Refining an antibody against an AsnC/Lrp family protein

The target was a protein from the TACK group of archaea that contains the ligand-binding domain of AsnC/Lrp transcription regulators. Its binding site was a largely helical surface, edged by loops and rich in charged side chains.

Target sequence: MPEALVAINVNVGKEDEVFNKLLEMPEVKEVFMVYGIYEIIALVEAPTMDQLRETITGKIRKVDGVKMTLTMVIVTRRVKNKG

Starting antibody Fv: VH: EVQLVQSGAEVKKPGASVKVSCKASGYTITSYGIYWVRQAPGQGLEWIGEIDKDLNYTNFNEKFKSRATLTVDTSTSTAYLELSSLRSEDTAVYYCARDGSESYWGQGTLVTVSS VL: DIQMTQSPSSLSASVGDRVTITCKASQNIDKYLAWFQQKPGKAPKGLIYSASSLESGVPSRFSGSGSGTDFTLTISSLQPEDFATYYCQQYRGLTYTFGQGTKVEIK

Predicted starting complex, target first:
């Protein structure tokens, strides 16, 4: 399934509100509050690339307090289990 | 404050092309798609297409797909609509717009196509 | 493409009236619907997104409802500045389609 990391800047004082709103979305699998250029990173997953884009434009970018987004489509993911 | 400021009115002959600019300020232009809408005199709103640099995607109303080009210059924070092979029925006010939880529209650009 | 049909095409109303405008989609658009107000010679102004969410700064007399194919814009008590043309817009499927507009005129 197509996945993306969406980096999100939020308006001052909207961090918790945006974070919690993202958690309500079934397409959002994980949400991270982070330090850096952005305040929030969301792992977003959808059945098709068009549905992934639709989630970002129609849901994530419509959350009050979202100021800027940067979308990084995931090409390859590996989990390291060897210890 | 977010603003979209468009280029000035244009008068064109049939068969020519027009390029309308839309300069964004108050936000980073790549954070939202820019879409274009036109309104012929006395008519409703007609969607032309959208460009989204963050999602690396451009989409068009089929009516315009063969004649319209959308671009974004991130260094100048400016979006462009180019419409080629102009006809008299292309006479309209052309708007750029950005969506989100708050929507913003340019002031409109009148394009007049007459012989 | 998705077609949007507004009803009525025009209406006459007085200040203080409750106004209802409907918009019907040719296919399921979930809640991917916006409402815009346009006054003559001006760019459209956004009112409602996601079917029912008010844009910032929009008066609370405006409200939206609906999901799927049937949507309603309501102005609870019409004010003089509300005489305008209203458009719905669907934004599902990375496309944008407008209804034909509803002109709200002074009675």
């Amino acid at each position: 399934m197509p996945e993306a990391l969406v980096a999100i800047n939020v308006n001052v004082g909207k961090e918790d509100e945006v974070f919690n709103k993202l958690l309500e979305m079934p397409e959002v699998k994980e949400v991270f509050m982070v330090y850096g250029i952005y305040e929030i990173i969301a792992l977003v997953e959808a059945p098709t690339m068009d549905q992934l884009r639709e989630t970002i434009t129609g849901k994530i970018r419509k959350v009050d307090g979202v100021k800027m987004t940067l979308t990084m489509v995931i090409v390859t993911r590996r989990v390291k289990n060897k210890g | 404050e977010v603003q979209l400021v468009q280029s000035g009115a244009e008068v064109k002959k049939p068969g020519a092309s027009v390029k309308v600019s839309c300069k964004a300020s108050g936000y980073t232009i790549t954070s939202y798609g820019i879409y274009w809408v036109r309104q012929a005199p006395g008519q409703g709103l007609e969607w032309i297409g959208e460009i989204d640099k963050d999602l690396n995607y451009t989409n068009f109303n089929e009516k315009f797909k063969s004649r319209a080009t959308l671009t974004v210059d991130t260094s100048t924070s400016t979006a462009y609509l180019e419409l080629s092979s102009l006809r008299s029925e292309d006479t309209a006010v052309y708007y750029c717009a950005r969506d989100g939880s708050e929507s913003y529209w340019g002031q409109g650009t009148l394009v007049t196509v007459s012989s | 493409d998705i077609q949007m049909t507004q009803s009525p095409s025009s209406l006459s109303a007085s200040v203080g009236d409750r106004v209802t405008i409907t918009c019907k989609a040719s296919q399921n658009i979930d809640k991917y619907l916006a409402w815009f107000q346009q006054k003559p010679g001006k760019a459209p102004k956004g009112l409602i997104y996601s079917a029912s969410s008010l844009e910032s700064g929009v008066p609370s007399r405006f409200s939206g409802s609906g999901s799927g194919t049937d949507f309603t814009l309501t102005i609870s008590s019409l004010q003089p500045e509300d005489f305008a043309t209203y458009y719905c817009q669907q934004y599902r499927g990375l496309t944008y389609t407008f209804g034909q507009g509803t002109k709200v005129e002074i009675k």

All structures and judgments of binding here were computed, and none was tested by experiment. HC and LC mark the antibody's heavy and light chains, each numbered sequentially rather than by an antibody convention.

The first mutant combined HC T28→N, HC S31→D, HC L55→I and LC G93→S. In the starting design, which served as the baseline, HC T28 and S31 rested on target M68, and HC L55 lay against target R53, I56, R61 and T71. The backbones of HC S31 and LC G93 hydrogen-bonded to target R61 and E54, respectively. Predicted binding was much weaker. The mutant could not be placed reliably on the target, leaving no contacts to explain the loss.

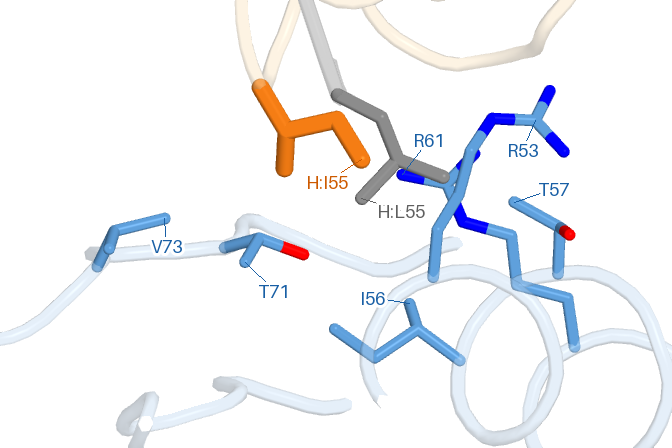
HC L55→I near target R53, I56 and R61, with the old side chain gray, the new one orange and target residues blue. Dashes in these pictures mark polar contacts in a single prediction; the description keeps to bonds found in a majority of the models.

HC S31→Y and LC G93→Y put aromatic rings on the two small residues whose backbones bonded to target R61 and E54. This greatly reduced predicted binding, and no dependable pose emerged. One or both positions may have lacked room for a ring.

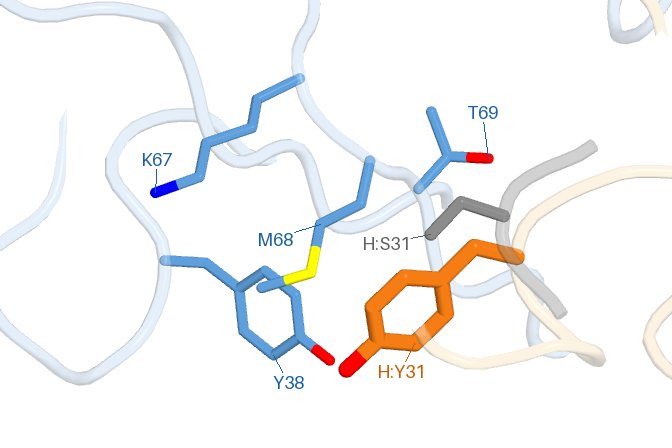
HC S31→Y near target K67, M68 and T69.

HC S31→D and LC G93→S were then joined by LC R92→S and LC L94→G. LC R92 had formed a salt bridge with target E54, while LC L94 covered target D50, R53 and E54. Predicted binding fell sharply, with no convincing bound arrangement. Removing charge and packing from CDR-L3 may have hurt, although the other two replacements could also have been responsible.

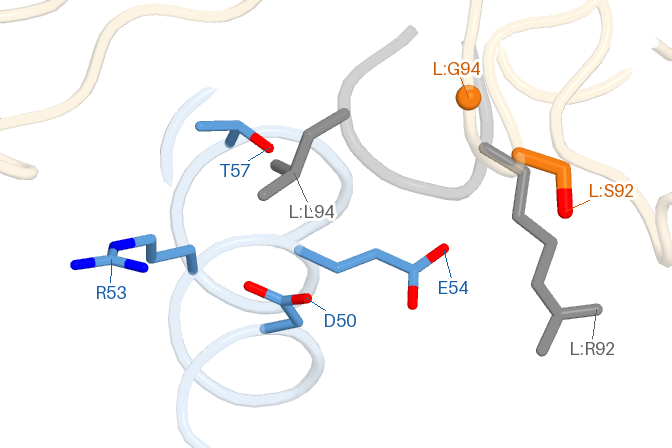
LC L94→G and R92→S, overlaid on the baseline pose near target D50, R53 and E54.

Next, HC S101→K replaced a serine lying against target K62, and LC L94→I reshaped the side chain over target D50, R53 and E54. The result was far weaker predicted binding and an uncertain pose. A lysine beside target K62 may have caused repulsion or crowding.

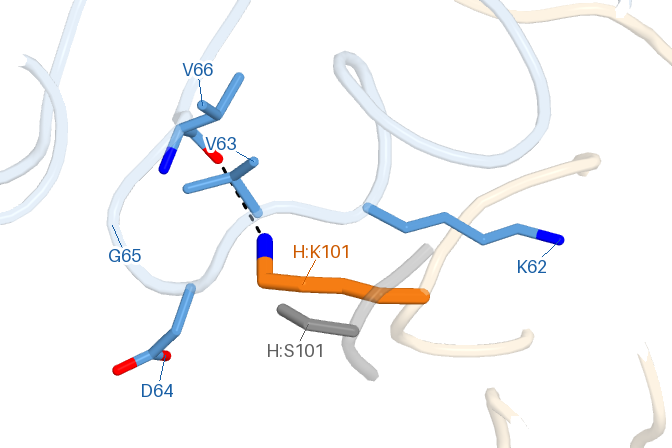
HC S101→K beside target residues K62 to V66.

HC S101→K was also paired with LC D30→N, which altered a residue with no steady target contact. Predicted binding was again greatly reduced, without a reliable pose. The shared lysine was the likelier cause, though it was never tested alone.

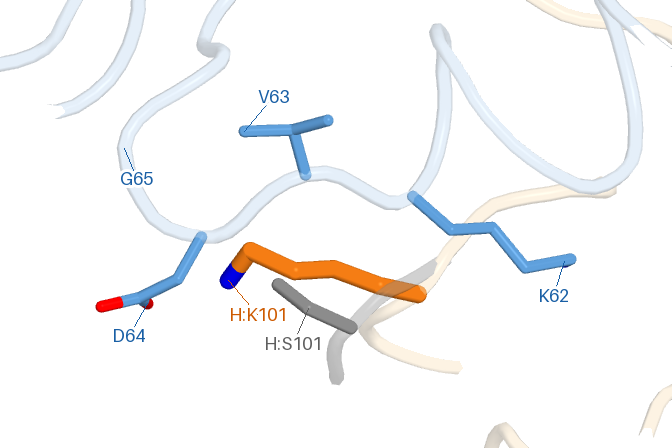
HC S101→K near target K62, V63 and D64.

In CDR-H2, HC D54→Q came with HC N56→D. HC D54 had a salt bridge to target R61 and hydrogen bonds to target T71, whereas HC N56 only grazed target R53. Predicted binding was weaker. The glutamine hydrogen-bonded to target R61, T69 and T71, and the new aspartate found no steady partner. Neutral hydrogen bonds may have been a poor substitute for the charge pair.

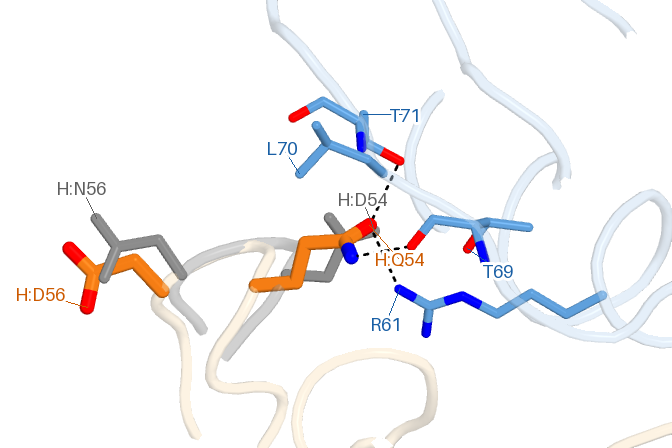
HC D54→Q and N56→D with target R61, T69, L70 and T71.

Another mutant carried HC Y32→K and LC S50→D. The tyrosine had leaned on target R61 and bonded to the backbone of target V66, while the serine brushed target G58 and K62. Predicted binding was essentially unchanged, and the baseline was kept. The antibody adopted a different pose, with HC K32 forming salt bridges to target D50 and E54 and LC D50 making no steady contact. It apparently traded one interface for a comparable one.

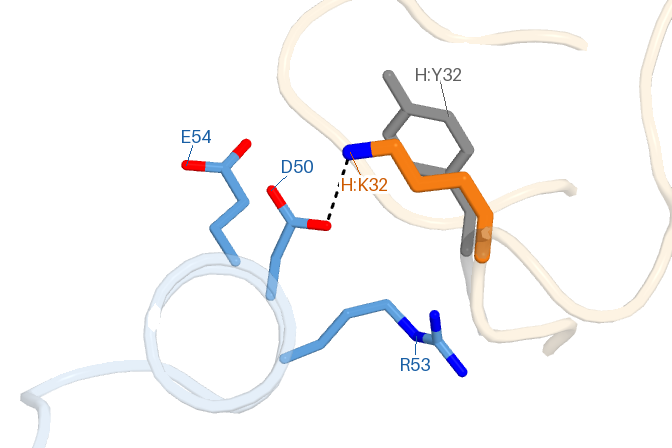
HC Y32→K near target D50, R53 and E54, with the old antibody overlaid on the new pose.

HC D54→E lengthened the acid paired with target R61, and HC L55→T put a smaller, polar residue where leucine had touched target R53, I56, R61 and T71. Predicted binding improved, and this mutant became the baseline. The glutamate kept the salt bridge, while the threonine still touched target I56 and added a hydrogen bond to target T57. HC E50 and D52 also gained contacts with target T57, although LC R92 lost its salt bridge. Keeping the charge while engaging that threonine probably helped, but neither replacement was isolated.

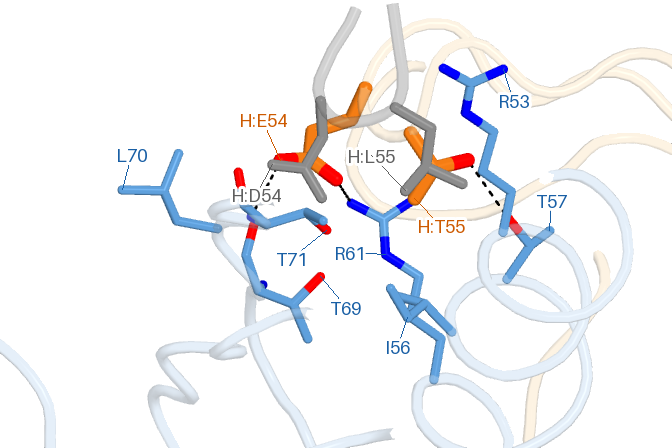
HC D54→E and L55→T among target I56, T57, R61 and T71.

On this baseline, LC Y32→F and LC Y96→R replaced tyrosines that hydrogen-bonded to target E27 and E54, respectively. Predicted binding was far weaker. The phenylalanine sat against target M25, P26 and K59 without the hydrogen bond, and the arginine lay near the positive target K62. HC E50 also approached target E54. Lost hydrogen bonds and like-charge repulsion plausibly acted together.

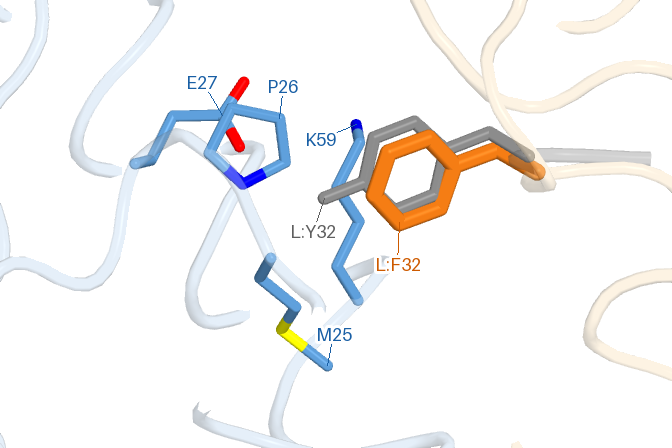
LC Y32→F beside target M25, P26, E27 and K59.

HC S31→D, N56→G, D99→P and S101→K were made together. HC S31 had bonded through its backbone to target R61, and HC N56 skimmed target R53. In CDR-H3, HC D99 held target K62 by a salt bridge and HC S101 held it backbone to backbone. A large reduction in predicted binding followed, and the pose was unresolved. Losing an acid and adding a base near target K62 was one plausible cause.

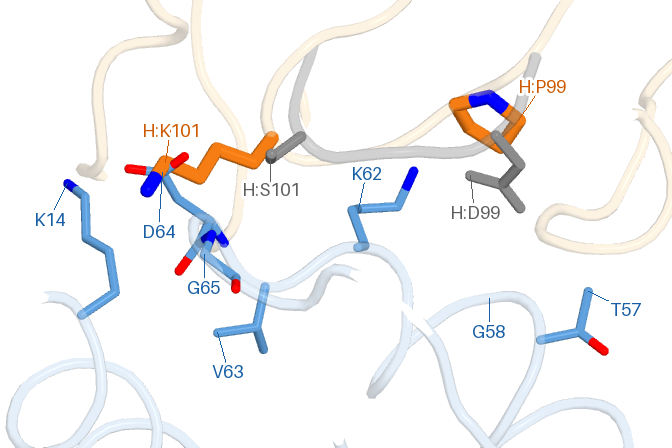
HC S101→K and D99→P, overlaid on the baseline pose near target K62 and D64.

HC S31→R, HC G100→F, LC S50→M and LC L94→Y all introduced larger side chains. HC S31 had its backbone bond to target R61, HC G100 grazed target R61 and K62, LC S50 brushed target K21, and LC L94 covered target D50, Q51 and E54. Predicted binding dropped steeply. The added bulk may not have fitted, but there was no trustworthy structure to show where.

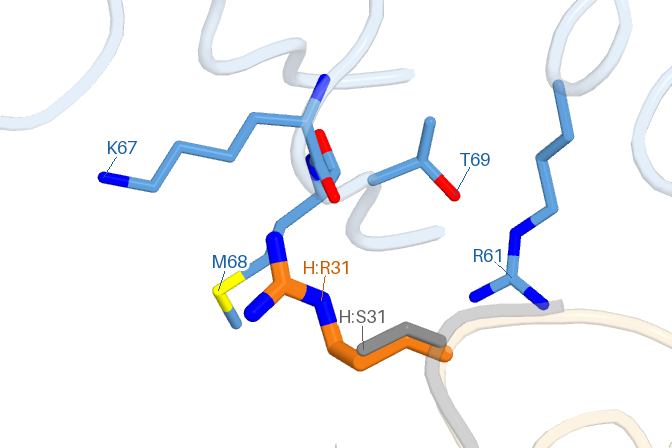
HC S31→R, overlaid on the baseline pose near target R61, K67 and M68.

HC S31→K changed the same serine, alongside LC Y32→W at the tyrosine touching target E27 and K59. This mutant had much weaker predicted binding and no settled pose. The lysine may have been repelled by target R61, and tryptophan lacked the hydroxyl suited to target E27.

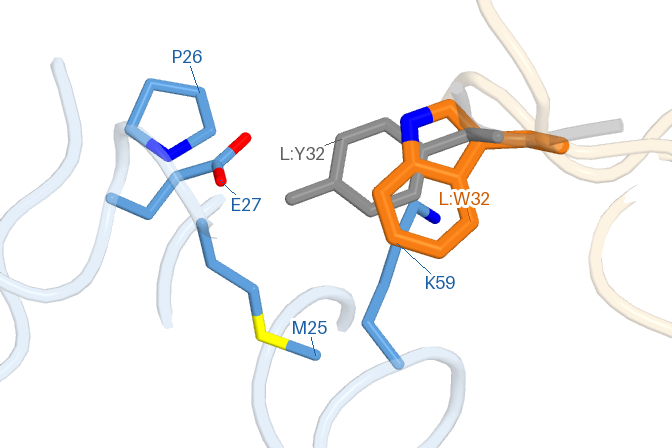
LC Y32→W near target P26, E27 and K59.

The next mutant combined HC G33→R, HC Y57→W, HC G100→S and LC Y49→N. Both glycines had scarcely reached the target. HC Y57 lay on target R53, E54 and T57, and LC Y49 on target K62 and D64. Predicted binding was stronger, so all four replacements entered the baseline. HC R33 formed a salt bridge with target E54 and a hydrogen bond to target T57. HC W57 hydrogen-bonded to target D50 while covering target R53 and E54. HC S100 made only glancing contact, and LC N49 still touched target K62. The new bonds to the target's acids probably outweighed the loss of CDR-H1 hydrogen bonds to target R61 and V66.

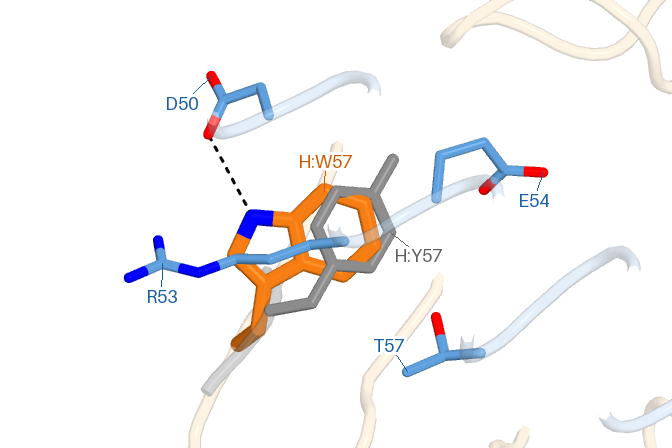
HC Y57→W against target D50, R53, E54 and T57.

HC E54→I and HC D99→T then replaced the acids paired with target R61 and K62, respectively. Predicted binding was greatly reduced, and no reliable complex was modelled. Removing both salt bridges was the likely reason, though their separate contributions remained unknown.

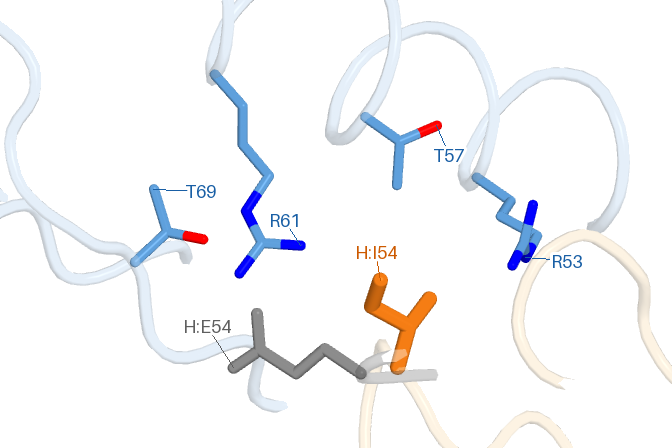
HC E54→I near target R53, T57 and R61.

HC R33→G removed the side chain bonded to target E54 and T57, while LC Y91→E replaced a ring resting on target K59 and K62. Predicted binding became much weaker. The glycine made no steady contact, and HC W57 lost its hydrogen bond to target D50. LC E91 kept a backbone bond to target K59 and gained a salt bridge with target K62, which apparently could not repay the loss of the arginine and the ring.

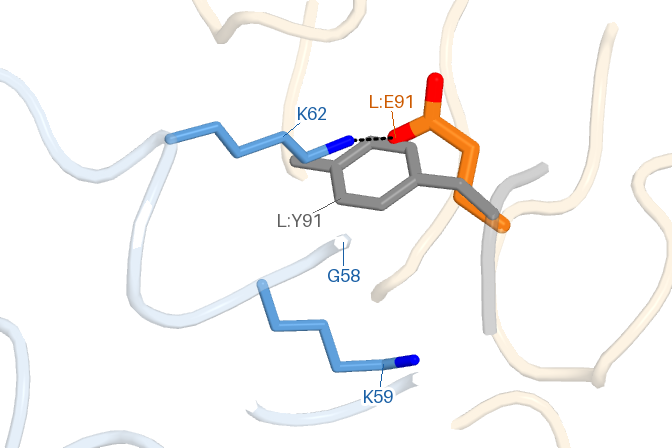
LC Y91→E beside target G58, K59 and K62.

The best design overall carried HC G33→R, D54→E, L55→T, Y57→W and G100→S, plus LC Y49→N. Its predicted binding was stronger than that of the starting antibody, and its interface was modelled with confidence.

Final antibody Fv: VH: EVQLVQSGAEVKKPGASVKVSCKASGYTITSYRIYWVRQAPGQGLEWIGEIDKETNWTNFNEKFKSRATLTVDTSTSTAYLELSSLRSEDTAVYYCARDSSESYWGQGTLVTVSS VL: DIQMTQSPSSLSASVGDRVTITCKASQNIDKYLAWFQQKPGKAPKGLINSASSLESGVPSRFSGSGSGTDFTLTISSLQPEDFATYYCQQYRGLTYTFGQGTKVEIK

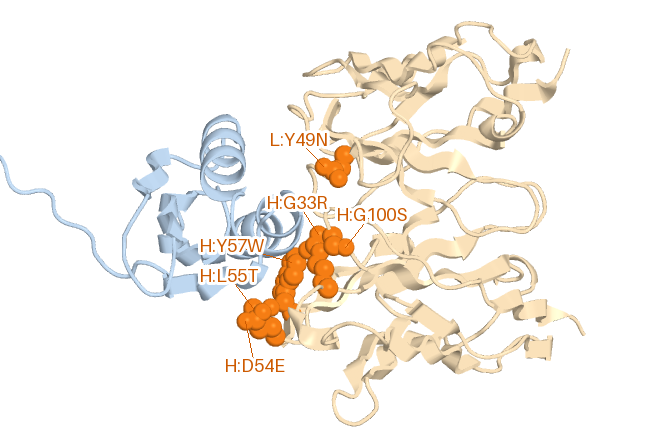
The final complex, with the target pale blue, the antibody pale orange and the replaced side chains as orange spheres.

Against this target, the predictions favored matching each charged patch with its opposite. Acids at HC 52 and 54 met target R61, an acid at HC 99 met target K62, and arginine at HC 33 met target E54. They also favored a small polar residue at HC 55 and aromatic residues that could both pack and hydrogen-bond: HC W57 at target D50, LC Y32 at target E27, LC Y91 at target K59 and LC Y96 at target E54.

Mutants fared poorly when they removed those charges or tyrosines, placed lysine at HC 101, enlarged HC S31 or LC G93, or replaced LC L94. Because replacements always came in groups, these predicted preferences were patterns across mutants rather than established effects of single residues.